# Designing a minibinder for a mycobacterial MPT63-like protein

An arginine on a surface loop stands out at this binding site, a positive charge among many acidic side chains. The target is an MPT63-like domain-containing protein from Mycobacteriaceae, possibly shown as just one domain, and the binder is a 65-residue helical miniprotein. All structures and binding effects here are model predictions, and experiments might show otherwise.

Target sequence: MKSRHIGGLTAALLSAGMSLGAGLAAADPGDYTVLLIDPNVVTDSLAYTAGPPTLNPGGQPGAMTVYTHRDGRTITDTVWVLADPGAAAGAISSAQAATPVTNSKSVSVPVGTNGQLITGMSPDGTRSLSVLYFTEGNAASALEFSGPAGDPVPADLVTEFGQQQDALIKSQLGT

Starting binder: SERQRLENKLEKLIWMLKNALRELREAIEDGDDSDDGRRLRAAIRKEIAKIIEKIIVVIAQLEQQ

This is the structural model for those sequences.
């Protein structure tokens, strides 16, 4: 049996969720799955399969799912909806600090507010990881791309995913 | 710059093409003669054609820079 590799973003977000504490966000958990981008639309393909969504990841209002590409790459899409933009910024700062990558590089990208792309390797050295963080109004968004070591997703493609994720958040939350 | 934006887009598309070509090679080597195997290879070929079309557009745009 192949071991399941839960992306570093999932572990980091759960840890950051504990650090976020009890937010003031009032949420309808079912509505937040509509905030999760469809990678097949972004890539104009049928290559991705969505896993079952996780409601309120880390105990905070929001949604998360893992999309798996036919080649085994994954995208973990997490969106939280918090009480205000400051809470969203704090959640993203905590998630960024907890990002479990080695040999990391961080760059600003034109996605939402304070879009940051952290790229590196998984702690065991077997995967390349690219994690995009940004906020849009009350929403905090993280997109983790996991794939073969030494073959990271190009930053321009990650940015395109992020821009479409940001546009979906704007459309659904009225920002 | 517009040239740098187009070069970044081209790099992304070439990466996507390289990966789709590898997927097609592997699907052909698998030799699955069922309807599922044929549909998989057809889907990958269609994805490749779309990527090539986008590459051609970006190359034309770069020639105008």
């Amino acid at each position: 049996m192949k071991s399941r590799h839960i992306g570093g973003l999932t572990a980091a977000l759960l840890s950051a969720g504990m650090s976020l504490g009890a937010g003031l966000a009032a949420a309808d958990p079912g509505d937040y799955t509509v905030l999760l981008i469809d990678p097949n639309v972004v890539t104009d393909s049928l290559a991705y399969t969505a896993g079952p969504p996780t409601l309120n990841p880390g105990g905070q209002p929001g949604a998360m799912t893992v999309y798996t590409h036919r080649d085994g790459r994954t995208i973990t899409d997490t969106v939280w909806v918090l009480a205000d933009p400051g809470a969203a910024a704090g959640a993203i700062s905590s998630a960024q600090a907890a990002t479990p990558v080695t040999n990391s590089k961080s760059v600003s990208v034109p996605v939402g507010t304070n879009g940051q792309l952290i790229t590196g390797m998984s702690p065991d050295g077997t995967r390349s990881l690219s994690v995009l963080y940004f906020t849009e109004g009350n929403a905090a968004s993280a997109l983790e791309f996991s794939g073969p070591a030494g073959d990271p997703v190009p930053a321009d493609l990650v940015t395109e995913f992020g821009q479409q994720q940001d546009a979906l958040i704007k459309s659904q939350l009225g920002t | 710059s517009e040239r740098q934006r187009l070069e970044n887009k081209l790099e992304k598309l070439i990466w996507m093409l390289k990966n789709a070509l590898r997927e097609l090679r592997e699907a052909i080597e698998d030799g699955d003669d069922s309807d599922d195997g044929r549909r998989l290879r057809a889907a990958i070929r269609k994805e490749i054609a779309k990527i090539i079309e986008k590459i051609i557009v970006v190359i034309a745009q770069l020639e105008q820079q």

On binder helix 1, Lys12 pairs with target Asp156 and Glu160, Trp15 lies against target Arg73, Val153, Pro154 and Leu157, and Arg22 pairs with target Asp71. Binder Glu23 and, on helix 2, Glu47 form salt bridges with that loop arginine, Arg70, while binder Lys50 pairs with target Asp44.

Each variant is made from the best design so far and compared with it. Mutations are always in the binder.

## The middle of the binder helices

What does M16V/N19R do on helix 1?

Prediction: Affinity falls sharply. Binder Met16 only grazed target Leu157, and Asn19 lay lightly against target Arg73 and Asp151. The variant has no reliable pose. Valine suits helices poorly and arginine could repel Arg73, but their effects cannot be separated.

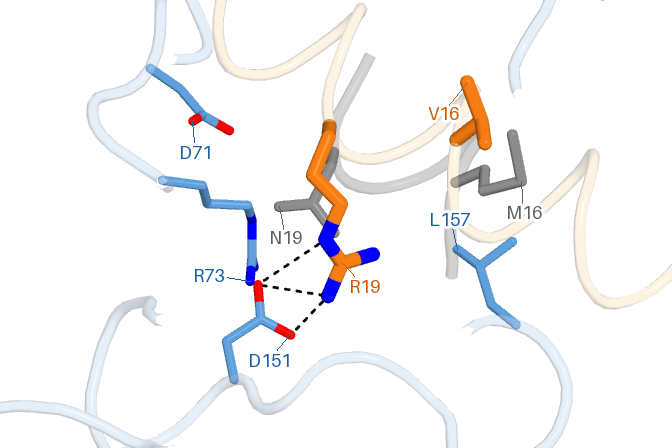
M16V/N19R near target Asp71, Arg73, Asp151 and Leu157, with old side chains gray, new ones orange and target residues blue. Each close-up shows one of several predicted models, with close polar atoms joined by dashes; the text goes by what most predictions agree on, which may be fewer bonds.

How does E11H on helix 1 fare?

Prediction: Binding is reduced. Neither glutamate nor histidine makes steady target contact here. Neighboring Lys12 loses its salt bridge to target Asp156, so the effect may be indirect.

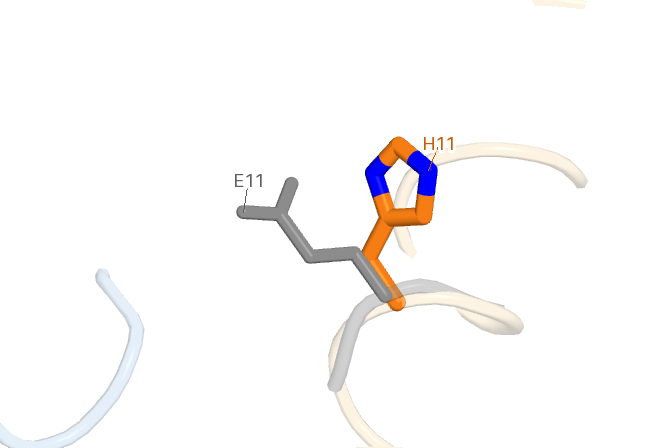
E11H, with no target residue close enough to draw.

What follows from I44W on helix 2?

Prediction: Affinity drops steeply. Binder Ile44 just brushed target Arg70, and with tryptophan no dependable pose emerges. The large ring may crowd that loop or disturb the binder's own packing.

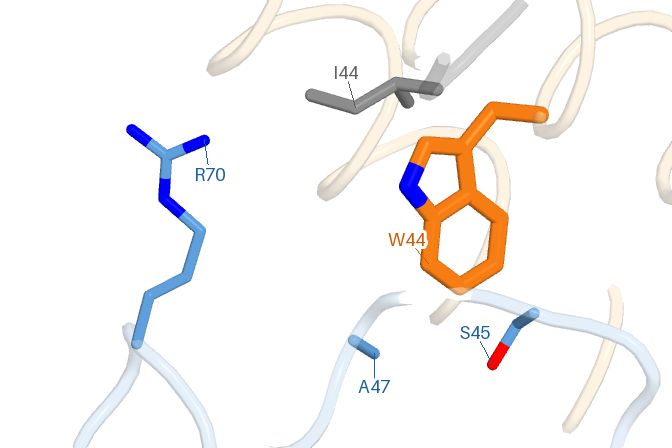
I44W near target Ser45, Ala47 and Arg70.

## The proline patch and the Asp44 loop

What happens with W15Y/K50N?

Prediction: Binding is greatly reduced. Binder Trp15 covered the patch around target Pro154 and hydrogen-bonded to Asp151, while Lys50 paired with target Asp44. Tyrosine offers a smaller ring and asparagine no charge. The pose becomes uncertain, and either mutation could be responsible.

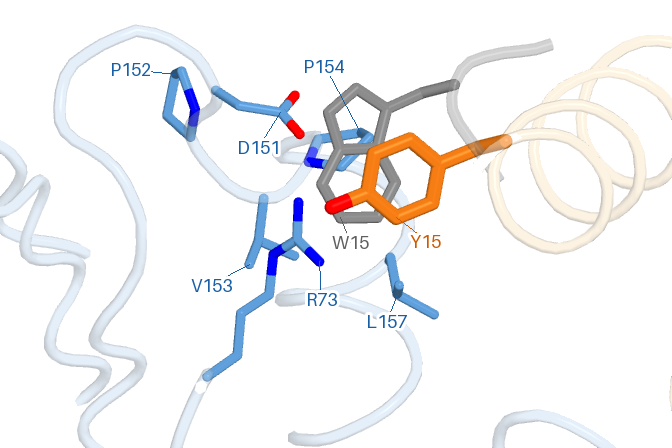
W15Y beside target Arg73, Asp151, Val153, Pro154 and Leu157.

How does E47M/K54D affect helix 2?

Prediction: The pair is expected to weaken binding severely. Binder Met47 loses glutamate's salt bridge to target Arg70 and only skims Thr43, Asp44 and Ser45. Asp54 gives up lysine's light contact with target Asp44. New packing elsewhere, on target His69 and Leu46, apparently cannot compensate.

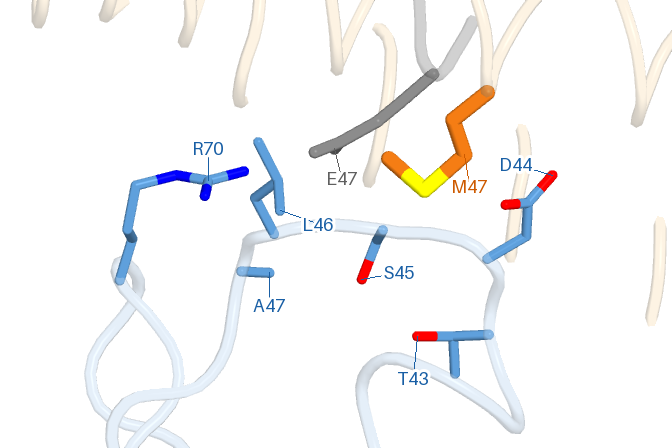
E47M beside target Asp44, Ser45 and Arg70.

And W15R?

Prediction: Affinity falls a long way, and the binder cannot be placed reliably. This single mutation shows that Trp15 matters. Arginine probably cannot replace its broad ring against target Val153, Pro154 and Leu157, and it brings positive charge toward target Arg73.

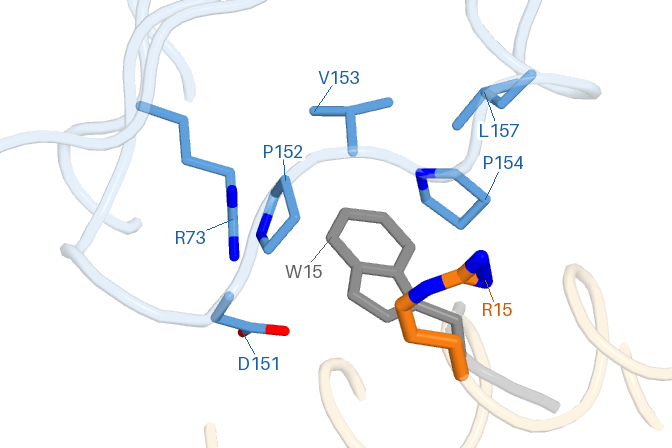
W15R laid onto the earlier pose, near target Arg73, Asp151, Pro154 and Leu157.

## The charged edges

What comes of K12E/K50E?

Prediction: Binding is reduced. Both lysines lose their salt bridges. Binder Glu12 still touches target Leu157 but sits near the like charge of Glu160, and Glu50 hardly reaches target Asp44. Binder Asn8 and Lys9 gain polar contacts with target Asp156 and Glu160, respectively, perhaps softening the loss.

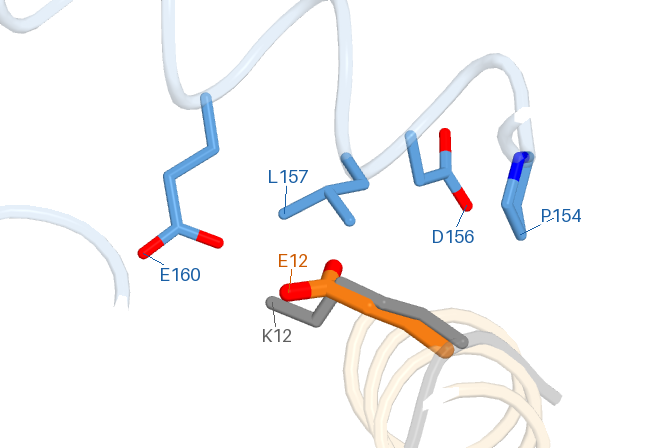
K12E beside target Pro154, Asp156, Leu157 and Glu160.

What is the effect of R22P/E47M?

Prediction: Affinity drops heavily, with no trustworthy pose. The mutations remove the binder's salt bridges from Arg22 to target Asp71 and from Glu47 to target Arg70. Proline may also distort helix 1.

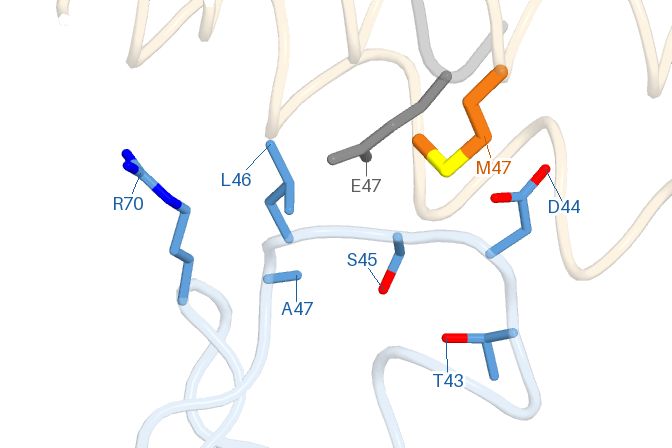
E47M near target Ser45, Leu46 and Arg70.

Where does E23R/K54R lead?

Prediction: Binding is much reduced, and the pose is unresolved. Binder Glu23 paired with target Arg70, which arginine would likely repel. K54R keeps its charge near target Asp44 and looks milder, though neither mutation is tested alone.

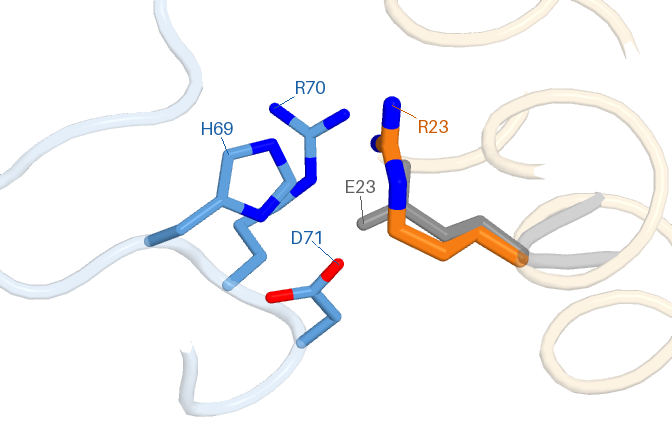
E23R laid onto the earlier pose, near target His69, Arg70 and Asp71.

What does K12W do?

Prediction: Affinity rises. Binder Trp12 gives up lysine's salt bridges but packs against target Pro154, Asp156, Leu157 and Glu160. Binder Asn8 gains a hydrogen bond to Asp156 and Trp15 settles against target Asp151, although Leu40 leaves target Arg70. Broader coverage seems to outweigh the lost charge pairing. K12W is carried forward in the best design so far.

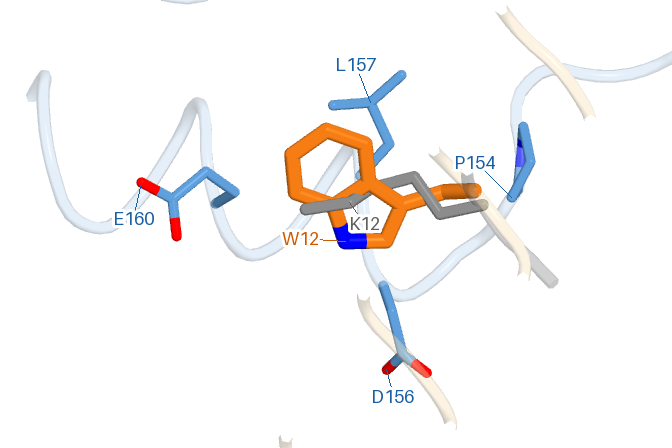
K12W beside target Pro154, Asp156, Leu157 and Glu160.

## Around target Arg70 and Leu157

How does E47P fare?

Prediction: This mutation is expected to weaken binding greatly. Binder Pro47 still touches target Ser45 but cannot pair with Arg70. Both the lost charge and strain in helix 2 may contribute.

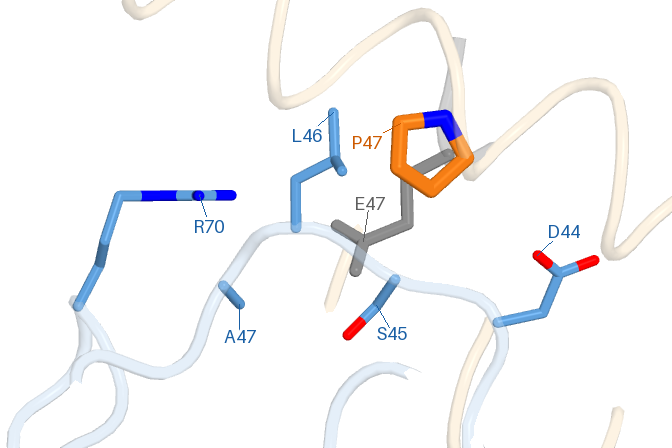
E47P near target Ser45, Leu46 and Arg70.

What about N19I/E47M?

Prediction: Affinity falls sharply. Binder Ile19 makes only glancing contacts with target His69, Asp71, Arg73 and Asp151. Met47 keeps contact with target Ser45 but loses the Arg70 salt bridge, a plausible cause that this pair does not isolate.

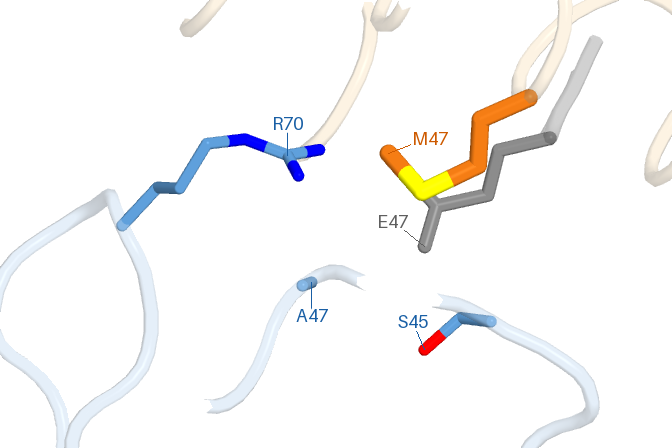
E47M beside target Ser45, Ala47 and Arg70.

What changes with W12R/K46F?

Prediction: Binding is essentially unchanged. Binder Arg12 covers the same target residues as tryptophan and adds a salt bridge to Asp156, while Asn8 loses its hydrogen bond there. Binder position 46 makes no steady contact either way. Reaching target Pro154 may matter more than having a ring. The best design so far keeps Trp12 and Lys46.

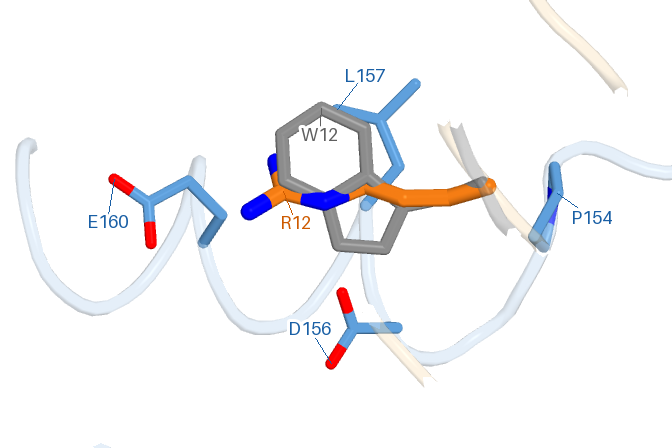
W12R beside target Pro154, Asp156, Leu157 and Glu160.

How does I44L compare?

Prediction: Affinity stays about level. Leucine brushes target Arg70 just as isoleucine does, suggesting that this position accepts a similarly sized side chain more readily than tryptophan. Ile44 stays.

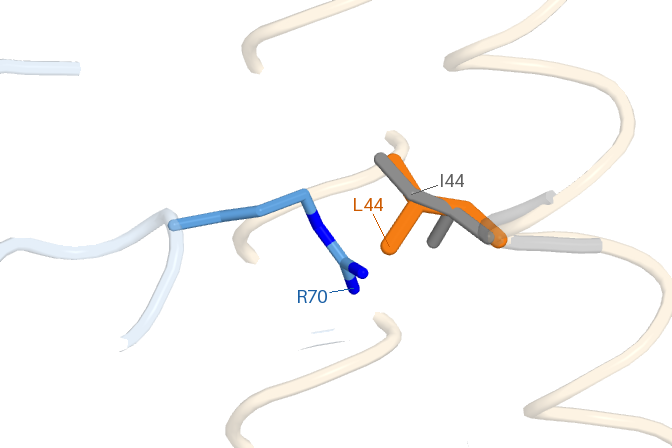
I44L near target Arg70.

What results from E47A/K50A?

Prediction: Binding is strongly reduced. Neither alanine holds contact with the target, so the salt bridges from these positions to target Arg70 and Asp44 disappear. Together, the two charged side chains appear to anchor helix 2.

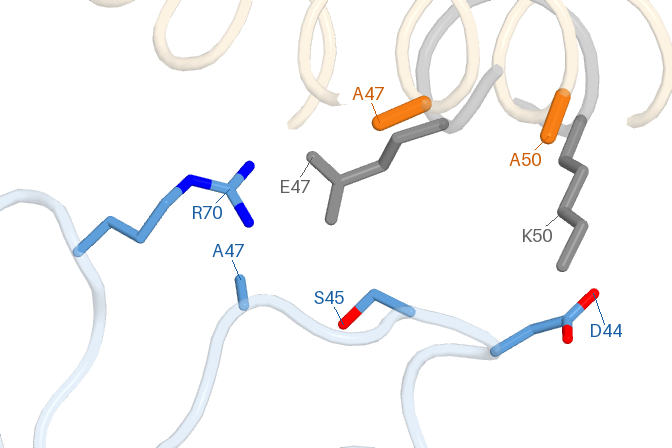
E47A/K50A near target Asp44, Ser45 and Arg70.

## Across both helices

What does M16L/A43Q do?

Prediction: Binding is improved. Binder Leu16 keeps methionine's contact with target Leu157 but drops the one with Thr43. Gln43 reaches target Leu46, which alanine did not, and binder Glu47 gains a hydrogen bond to that residue's backbone. Binder Glu23 also no longer sits close to the like charge of target Asp71. Neither mutation can take sole credit, and both join K12W in the best design so far.

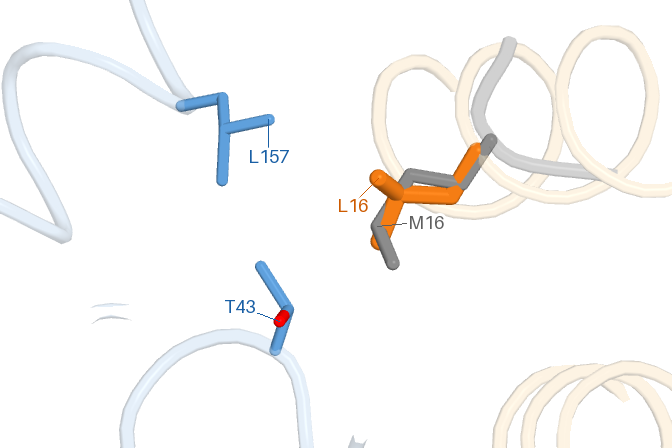
M16L near target Thr43 and Leu157.

How does E11H behave in this background?

Prediction: Affinity falls steeply. Binder His11 now hydrogen-bonds to target Asp156 and touches Leu157, but the pose shifts. Binder Asn8 leaves Asp156 and Trp12 leaves target Pro154. The new contacts, including a salt bridge from binder Lys9 to target Asp44, seem a poor exchange.

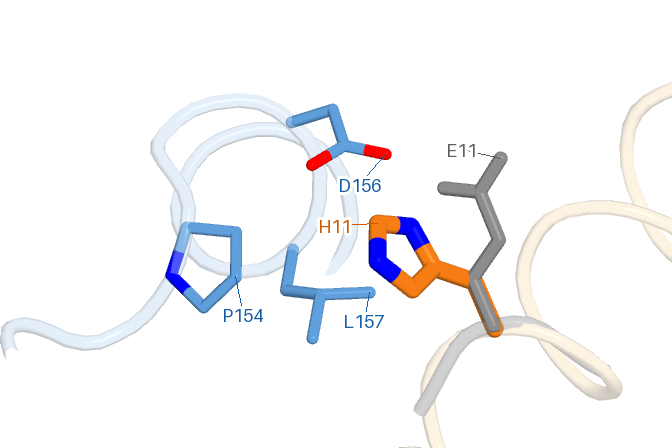
E11H near target Pro154, Asp156 and Leu157, with the old binder laid onto the new pose.

What follows from N19Y?

Prediction: The mutation is expected to weaken binding substantially. Binder Tyr19 packs on target Arg73 and Asp151, which asparagine only grazed, and hydrogen-bonds to Asp151. Yet binder Arg22 loses its salt bridge to target Asp71, and Lys54 loses contact with target Asp44. The ring may push the surrounding interface out of place.

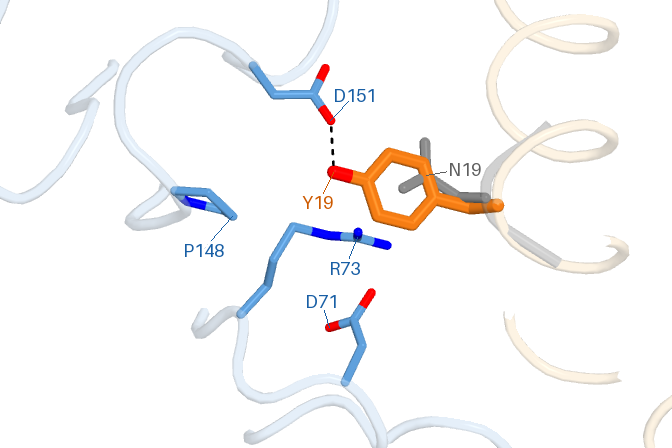
N19Y near target Asp71, Arg73 and Asp151.

And I44L/E47K?

Prediction: Binding is greatly reduced, with no credible pose. Binder Glu47 had engaged target Ser45, the Leu46 backbone and Arg70. Because I44L alone made little difference earlier, the likelier cause is lysine, which puts a positive charge opposite Arg70.

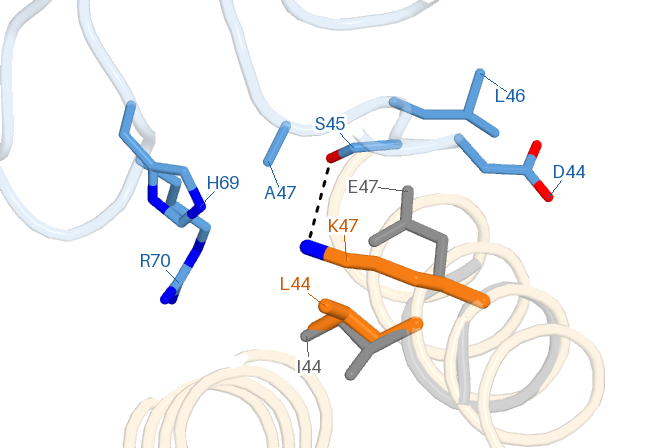
I44L/E47K near target Ser45, Leu46 and Arg70.

## The resulting design

The best design overall carries K12W/M16L/A43Q. Its predicted binding is much improved over the start, and its interface is modelled with confidence.

Final binder: SERQRLENKLEWLIWLLKNALRELREAIEDGDDSDDGRRLRAQIRKEIAKIIEKIIVVIAQLEQQ

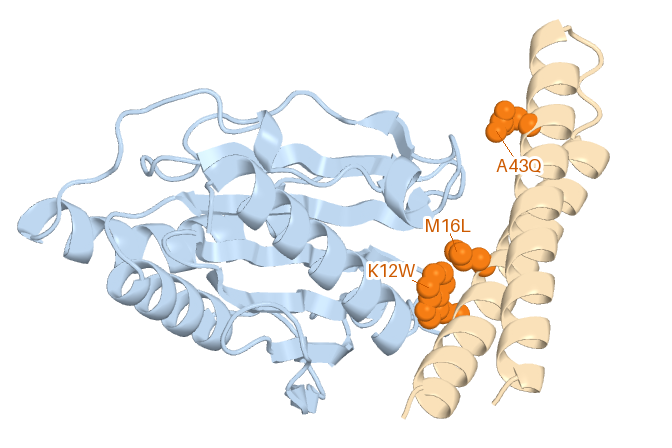
The whole final complex, with the target pale blue, the binder pale orange and side chains that differ from the start as orange spheres.

## What this target wants

On helix 1, the predictions favor broad packing over the target's Pro154 and Leu157. Binder Trp15 is central, and position 12 suits a large side chain that reaches Pro154: tryptophan, or possibly arginine. Beside them, Leu16 touches Leu157 and Asn8 hydrogen-bonds to target Asp156.

Along the loops, the predictions favor complementary charges: binder Glu23 and Glu47 for target Arg70, Arg22 for target Asp71, and Lys50 and Lys54 for target Asp44. Every variant that replaces Glu47 has far lower predicted affinity, although most carry a second mutation. Binder Gln43, favored together with Leu16, adds contact with target Leu46.

The predictions argue against like charges facing each other, proline within the helices, histidine at binder position 11, and bulky rings at positions 19 and 44. A new contact is of little use if it displaces those already holding the interface together.